A tryptophan near the end of a target helix is the landmark here. It stands beside a histidine from the same helix, next to an exposed strand that a binder can pair with. The target is a DUF3016 domain-containing protein from Methylobacteriaceae, and the binder is a minibinder of 64 residues. Every structure and every verdict on binding below comes from computation, not from the bench, so read each as a prediction.

Target sequence: MLRWCKSLISKTLIAAALLAAALPASAQDGTLPPGTRFSGIQVDVRPLLATGLNVYAERVRAELQAALTRTFADRVGGPGPVLVVRVTGLSLNPYAGSETRDGRGGGNATNTDYLEGEALVVDRRGTVLLRHPQLSATNASSGGAWYDPASERRRVTYIAGHYAQWLRRGLGLD

Starting binder, the first incumbent: EEDEEEEYKEFRKLMIRLFIKYRNEDFFSINLRDVERVFREYLAKRNENIDPFDFIKKRFKLND

The predicted pose of the binder on its target:
């Protein structure tokens, strides 16, 4: 129902507006101190909603939230900053698991899924301490045949797990 | 400007395609700030008439 979606968007917009206002001037590159802990982990899929990928947005949010929670489990607790991952792109190959007929450049480019996002480490005042933009690519065959109704879910689960693991390495936390 | 942003996006697509093709990798993740840095390296050499395809292959030794 469209009215239900409007209510959810309204609550999310307030939180996102505060985080967005903190982004530009204070963000920096690099890694985090080895002992870093986060007070929480959030996934923001509103950039996907803006691109018309509404059907996938909640699934991506839930799967990435779960993957990040598992991957960073030993790093959650205390009064530290929040880890926010903004999902800025998703591409699921619609013919995953079909015969590969790509002769245009070789390789499996047409059989690849993509997840693009930007990790933000945000302190309690809303200051962005670090930005880590990351793209992950995985073989779309990880979900099995394209005609299997569960294929897209398995592919989202797979790329979300991969994304979280590489994000942890990229942040210098192992 | 808008021209450079579009050129960056095309450069990024090419870089990803070449990594998939020449590294024969089932999966990878990449820090997009690193991609931007490599693109700036390419821009610094563009007046030397270098093709972005050749630049990327040489930069990452993908032709081995």
């Amino acid at each position: 129902m469209l009215r239900w979606c409007k209510s959810l968007i309204s609550k999310t917009l307030i939180a996102a507006a505060l985080l967005a206002a903190a982004l530009p001037a204070s963000a920096q590159d690099g890694t985090l101190p080895p002992g870093t802990r986060f007070s929480g982990i959030q996934v923001d899929v509103r950039p996907l909603l803006a691109t018309g990928l509404n059907v996938y947005a909640e699934r991506v949010r839930a799967e990435l939230q779960a993957a990040l929670t598992r991957t960073f489990a030993d790093r959650v607790g205390g009064p530290g900053p929040v880890l926010v991952v903004r999902v800025t792109g998703l591409s699921l190959n619609p013919y995953a698991g079909s015969e590969t007929r790509d002769g245009r450049g070789g390789g499996n480019a047409t059989n690849t899924d993509y997840l693009e996002g930007e990790a933000l480490v945000v302190d309690r005042r809303g200051t962005v301490l670090l930005r880590h933009p990351q793209l992950s690519a995985t073989n779309a065959s990880s979900g099995g045949a394209w005609y299997d109704p569960a294929s897209e879910r398995r592919r989202v689960t797979y790329i979300a797990g991969h994304y979280a693991q590489w994000l942890r390495r990229g942040l210098g936390l192992d | 400007e808008e021209d450079e942003e579009e050129e960056y996006k095309e450069f990024r697509k090419l870089m990803i395609r070449l990594f998939i093709k020449y590294r024969n990798e089932d999966f990878f993740s990449i820090n997009l700030r690193d991609v931007e840095r490599v693109f700036r390296e390419y821009l610094a050499k563009r007046n030397e008439n270098i093709d972005p395809f050749d630049f990327i292959k040489k930069r990452f030794k993908l032709n081995d």

The landmark pair is W166 and H162, and the strand runs from R131 to N139. The binder offers helix 1, a short strand (residues 27 to 31) and the beginning of helix 2.

Take F to Y at position 28, in the binder's strand. Does this mutant still hold onto the target as well as before? Yes, just as well by prediction, so the incumbent stays. F28 packs on the target's A137 and pairs with it backbone to backbone. Y28 keeps the pairing, and its backbone also bonds to H162, but the packing on A137 is gone. The pose shifts too, so the near-tie may reflect small gains and losses cancelling.

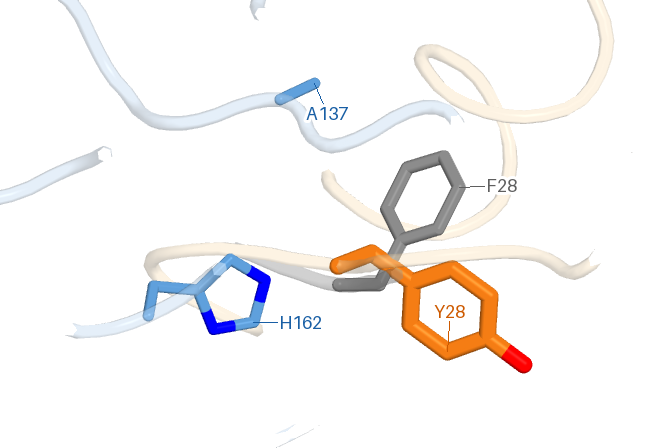
Close-up of F to Y at position 28 beside the target's A137 and H162, with the old side chain gray, the new one orange and the target's residues blue. Only one of the repeated predictions is pictured each time, with dashes for its possible hydrogen bonds; a bond that most other predictions lack is treated as absent in the text.

Next, R to Q at position 12, I to L at position 16 and S to Q at position 29 go in together. Would you kindly say whether this mutant is predicted to improve on the incumbent? No, it is a large step backward, and the incumbent stays. R12 forms a salt bridge with the target's E116, I16 packs on Y114 and L135, and S29 sits among Q134, S136, H162 and W166. The model cannot place the mutant reliably, so its new contacts are unknown. Losing the positive charge opposite E116 may contribute, but the three mutations cannot be separated.

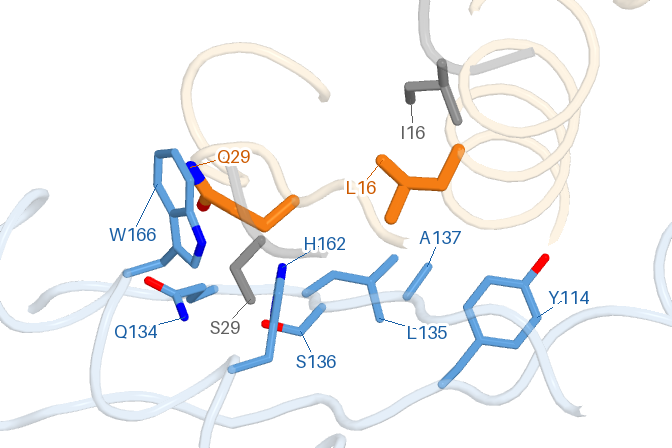
Close-up of S to Q at position 29 and I to L at position 16, with the target's Y114, Q134, L135, S136, A137, H162 and W166.

Now try R to E at position 12, K to S at position 21 and N to I at position 31. Does this mutant represent an improvement in predicted binding? No, a severe regression; the incumbent stays. R12 pairs with E116, K21 on helix 1 has no lasting contact with the target, and N31, at the end of the strand, packs on H132. No dependable pose replaces these. A glutamate at position 12 would put like charges together, a plausible part of the trouble, though N31 changes as well.

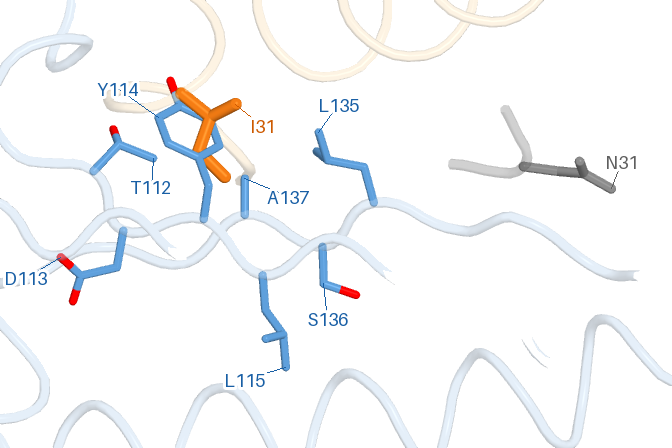
Close-up of N to I at position 31, laid onto the earlier design's pose, with the target's T112, D113, Y114, L115, L135, S136 and A137.

Consider D to Q at position 26, F to M at position 27 and I to V at position 30. Does this mutant lose or gain affinity relative to the incumbent? Neither, as far as the model can tell, and the incumbent stays. Q26, in the loop before the strand, keeps its backbone pairing with the target's N139. M27 still packs on T138 and H162 and adds Y158. V30 keeps the backbone pairing with L135 and now packs on it. All three replacements preserve the main contacts, which probably explains the even result.

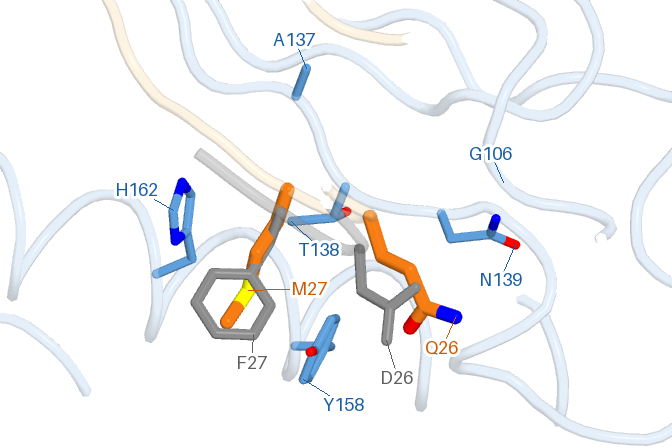
Close-up of F to M at position 27 and D to Q at position 26, with the target's G106, A137, T138, N139, Y158 and H162.

A single mutation follows: N to Q at position 31. Would it strengthen the binder's predicted grip on the target? No, it weakens the grip greatly, and the incumbent stays. N31 packs on the target's H132; with Q31 the model loses confidence in the whole pose. Glutamine carries the same polar group on a longer side chain, so the extra length is the likely suspect. The contacts alone do not show why the effect is so large.

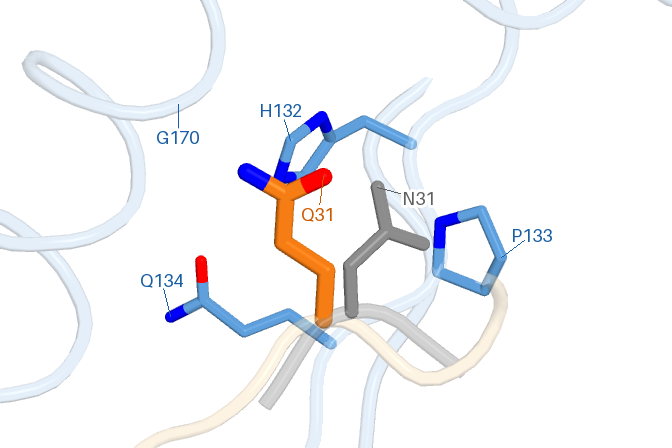
Close-up of N to Q at position 31, with the target's H132, P133, Q134 and G170.

What of N to S at position 31, L to F at position 32 and R to F at position 33? Would this mutant bind more weakly than the incumbent, or more strongly? Far more weakly, the prediction says, and the incumbent stays. L32 opens helix 2 and packs on the target's E116, P133, Q134 and L135, while its backbone pairs with P133. Its neighbour R33 packs on P133 and bridges to the target's D29, though it also sits near the like-charged R131. None of this survives in a trustworthy pose. Two bulky aromatic rings side by side may not fit, but N31 changes too.

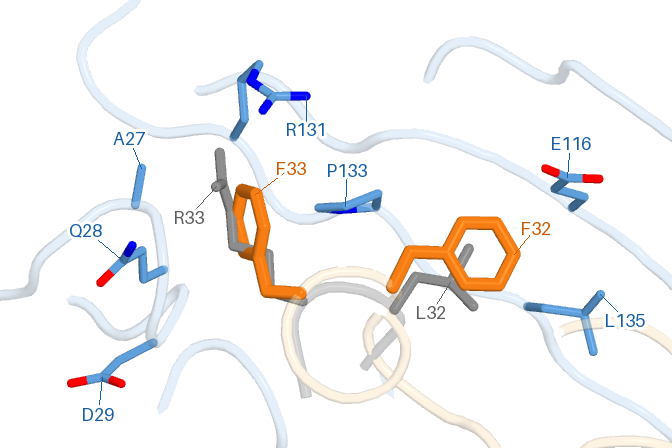
Close-up of L to F at position 32 and R to F at position 33, with the target's A27, Q28, D29, E116, R131, P133 and L135.

Suppose the mutations are R to H at position 12, F to G at position 27 and L to N at position 32. Does this mutant still hold onto the target as well as before? No, it is predicted to hold on far less well, so the incumbent stays. The salt bridge from R12 to E116, the packing of F27 on T138 and H162, and the broad contact of L32 all lack a reliable successor. Asparagine is polar where leucine met a partly greasy surface, a reasonable suspicion but not an isolated cause.

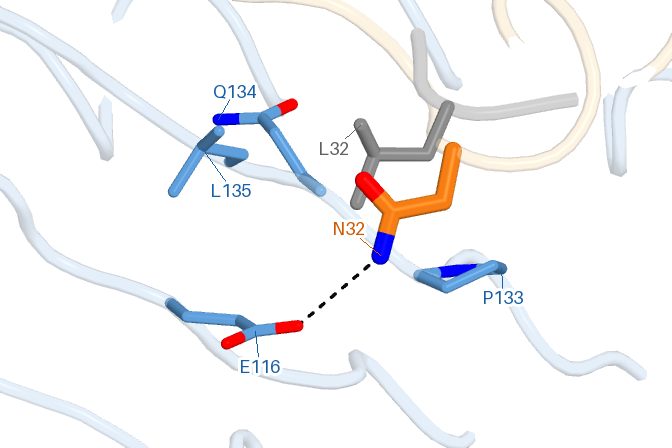
Close-up of L to N at position 32, with the target's E116, P133, Q134 and L135.

S to E at position 29 comes alone, mid-strand. Is this mutant predicted to be an improvement on the incumbent? No, it is a long step backward, and the incumbent stays. S29 packs on the target's Q134, S136 and W166 and hydrogen-bonds to S136 and H162. With E29 there is no pose to rely on. A larger, charged side chain probably cannot take the place of a small neutral one in this setting.

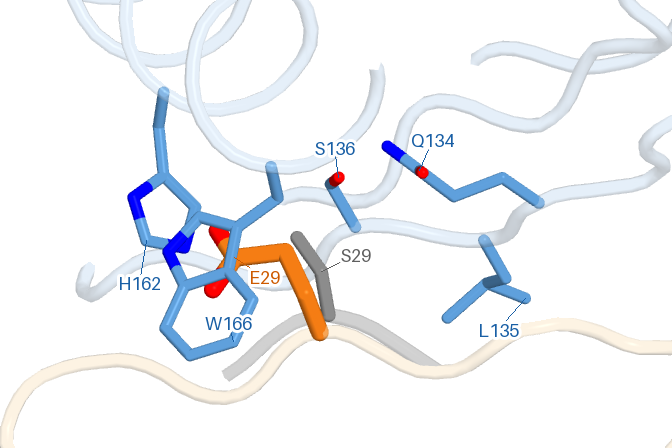
Close-up of S to E at position 29, laid onto the earlier design's pose, with the target's Q134, L135, S136, H162 and W166.

Now D to S at position 26, I to W at position 30 and L to I at position 32. Does this mutant represent an improvement in modelled binding? No, a marked regression; the incumbent stays. D26 and I30 contact the target through backbone pairing, with N139 and L135 respectively, and L32 adds its packing around P133. The model settles on no firm arrangement for the mutant. Tryptophan is much bulkier than isoleucine, so crowding at position 30 is one possibility among three mutations.

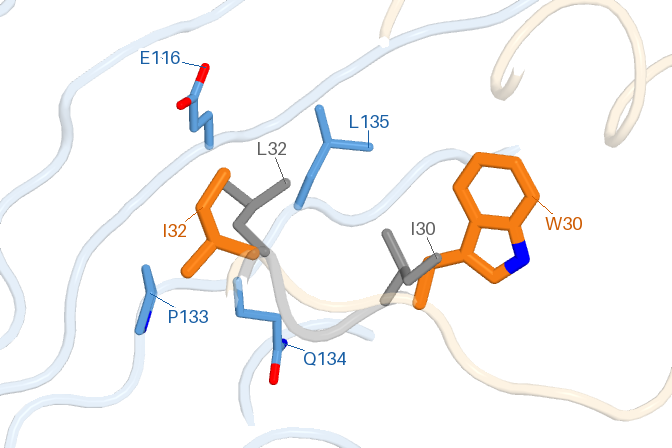
Close-up of L to I at position 32 and I to W at position 30, laid onto the earlier design's pose, with the target's E116, P133, Q134 and L135.

Position 30 can also be tested by itself, with I to T. Does the mutant lose or gain affinity? It is predicted to lose a great deal, and the incumbent stays. I30's listed contact is its backbone pairing with the target's L135, which threonine could in principle also make, yet the pose is no longer credible. Threonine is close to valine in size but more polar, and valine was tolerated here in company, so polarity is the likelier fault.

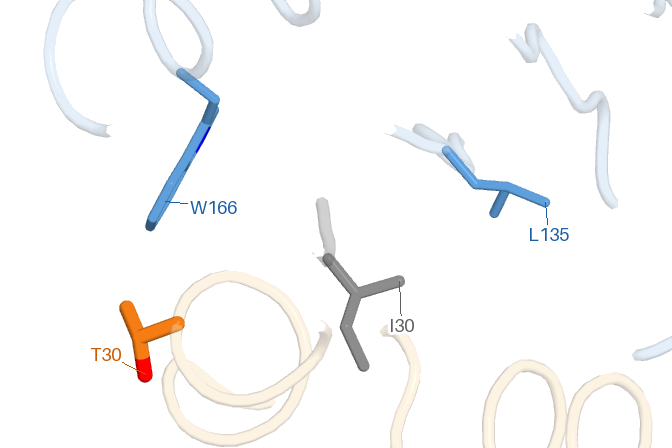
Close-up of I to T at position 30, laid onto the earlier design's pose, with the target's L135 and W166.

Put S to Q at position 29, N to T at position 31 and L to S at position 32 together. Would they strengthen the binder's expected hold on the target? No, they weaken it drastically, and the incumbent stays. These positions meet W166 and H162, H132, and the P133 region in turn, and the mutant has no secure placement against any of them. Serine at position 32 gives up most of leucine's nonpolar surface, which may hurt, but the blame cannot be divided.

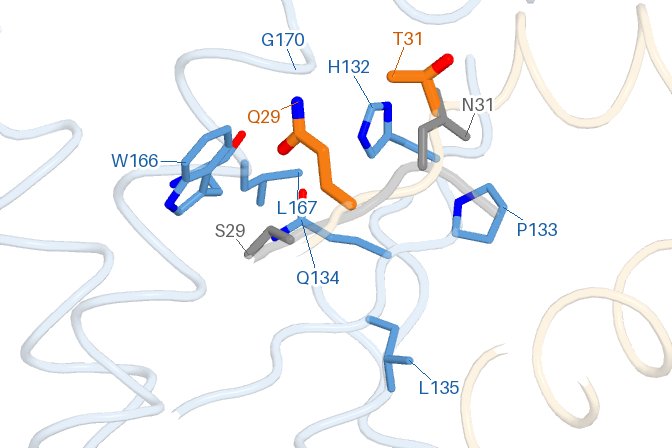
Close-up of S to Q at position 29 and N to T at position 31, with the target's H132, P133, Q134, L135, W166, L167 and G170.

Then I to L at position 20, S to N at position 29 and I to L at position 30. Would this mutant bind more weakly than the incumbent, or more strongly? Much more weakly, by prediction; the incumbent stays. I20, on helix 1, packs on the target's T112, S29 bonds to S136 and H162, and I30 pairs with L135. The replacements look mild, yet the modelled pose falls apart. Asparagine is bulkier than serine, which may matter at position 29, but nothing here singles it out.

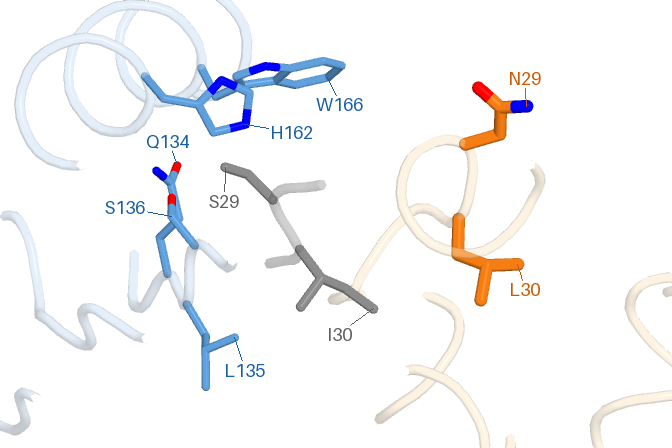
Close-up of S to N at position 29 and I to L at position 30, laid onto the earlier design's pose, with the target's Q134, L135, S136, H162 and W166.

F to M at position 27 was seen earlier in company; here it stands alone. Does this mutant hold onto the target as well as before? Yes, and even better, the model predicts, so M27 is carried forward in a new incumbent. F27 packs on the target's T138 and H162; M27 keeps both and reaches Y158, while the pose shifts. Methionine's flexible nonpolar chain may suit this surface. The earlier even result hints that the mutations at positions 26 and 30 offset some benefit.

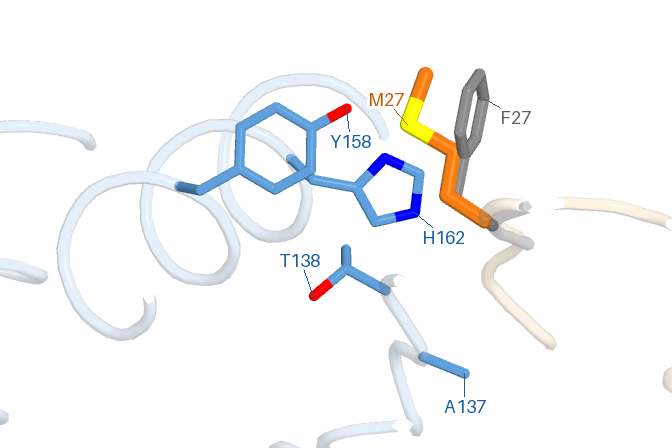
Close-up of F to M at position 27, the old binder laid onto the new pose, with the target's A137, T138, Y158 and H162.

On that M27 incumbent, try E to D at position 1, S to D at position 29 and N to D at position 31. Is this mutant predicted to be an improvement? No, it falls far behind, and the incumbent stays. E1, in the leading loop, has no lasting contact with the target, so attention goes to S29, beside H162 and W166, and N31, on H132. Neither has a dependable pose after mutation. Both gain a negative charge in the strand, a likely but unseparated cause.

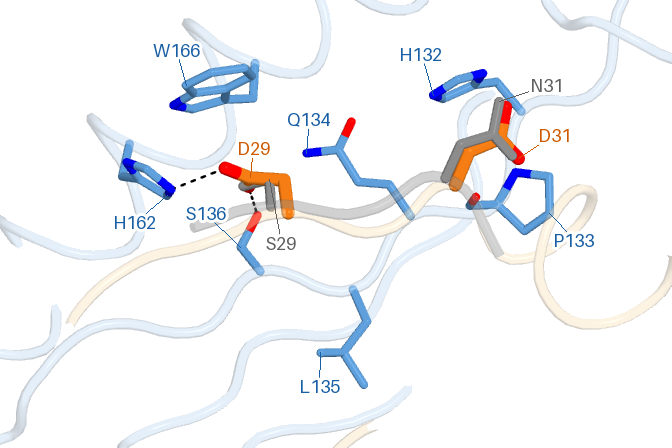
Close-up of S to D at position 29 and N to D at position 31, with the target's H132, P133, Q134, L135, S136, H162 and W166.

Next come E to W at position 4, I to F at position 16 and R to Y at position 33. Does this mutant represent an improvement in predicted binding? No, a plain regression; the incumbent stays. Position 4, on helix 1, lacks a steady contact before and after. F16 keeps L135 but loses the target's Y114, Y33 still packs on P133 as R33 did, and I30 no longer packs on L135. The lost nonpolar packing fits the decline, though the pose shifts as well.

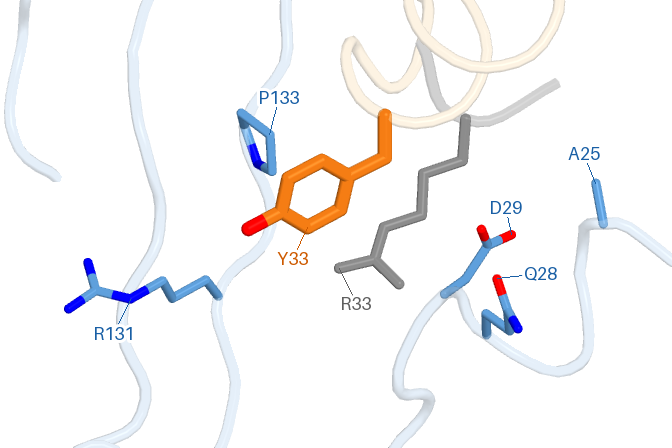
Close-up of R to Y at position 33, with the target's A25, Q28, D29, R131 and P133.

Finally, M to G at position 27, F to Y at position 28 and R to D at position 33. Does this mutant lose or gain affinity relative to the incumbent? It gains a large amount, by prediction, and all three mutations are carried forward. G27 makes only faint contact with the target. Y28 keeps its backbone bonds to A137 and H162 and now packs on W166. D33 forms a salt bridge with R131 while still packing on P133. Helix 1 resettles: K13 gains Y114, R12 gains L135, and I16 trades Y114 for S136. Opposite charges at position 33 are a natural part of the explanation, but the three mutations share the credit.

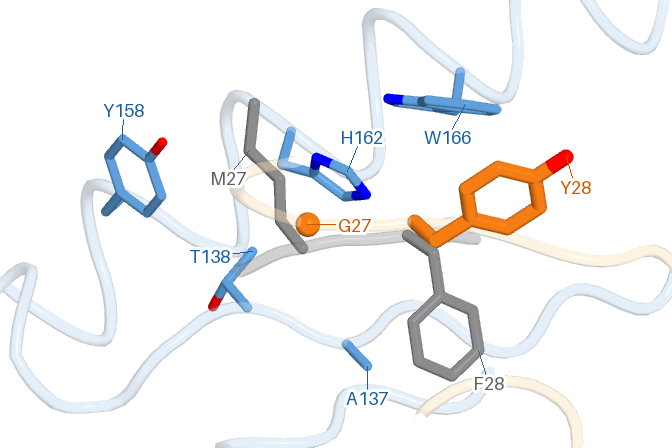
Close-up of F to Y at position 28 and M to G at position 27, with the target's A137, T138, Y158, H162 and W166.

The overall best is this last mutant, predicted to bind far better than the start, from which it differs by F to G at position 27, F to Y at position 28 and R to D at position 33: EEDEEEEYKEFRKLMIRLFIKYRNEDGYSINLDDVERVFREYLAKRNENIDPFDFIKKRFKLND

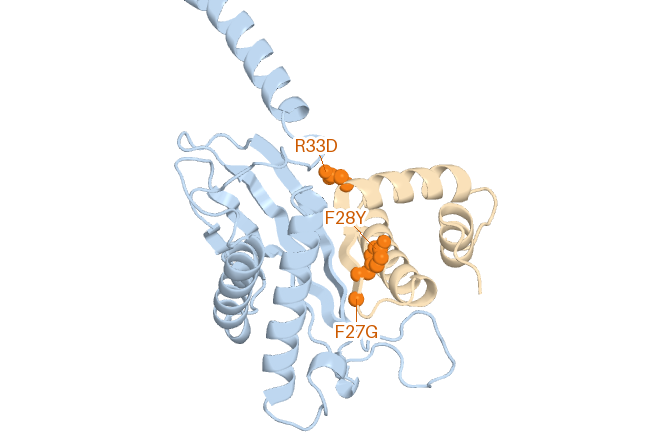
The whole final complex, with the target pale blue, the binder pale orange, and the side chains that differ from the start as orange spheres.

What, then, does this target want from a binder? The predictions favor a strand that pairs with the target's edge around L135 and A137. Within it, position 29 should stay a small, neutral serine: glutamate fails alone, and glutamine, asparagine and aspartate fail in company. Position 30 wants a nonpolar, branched side chain; valine is tolerated in company, threonine is not. Position 31 favors asparagine, since even glutamine fails alone. Position 28 suits an aromatic, with tyrosine able to meet W166, though by itself it brought no gain. Position 27 is less settled: methionine helps alone, yet the best design has glycine there.

On the flanking helices, keep a positive charge at position 12 for E116, nonpolar side chains at positions 16 and 20, and leucine at position 32 against P133 and L135. Replacements at these four fared no better, but always in company, so that advice is softer. At position 33, an acidic residue suits R131 in the best design, though its own share is unproven. Above all, the predictions advise against adding bulk or charge at position 29, polarity at position 30, or length at position 31.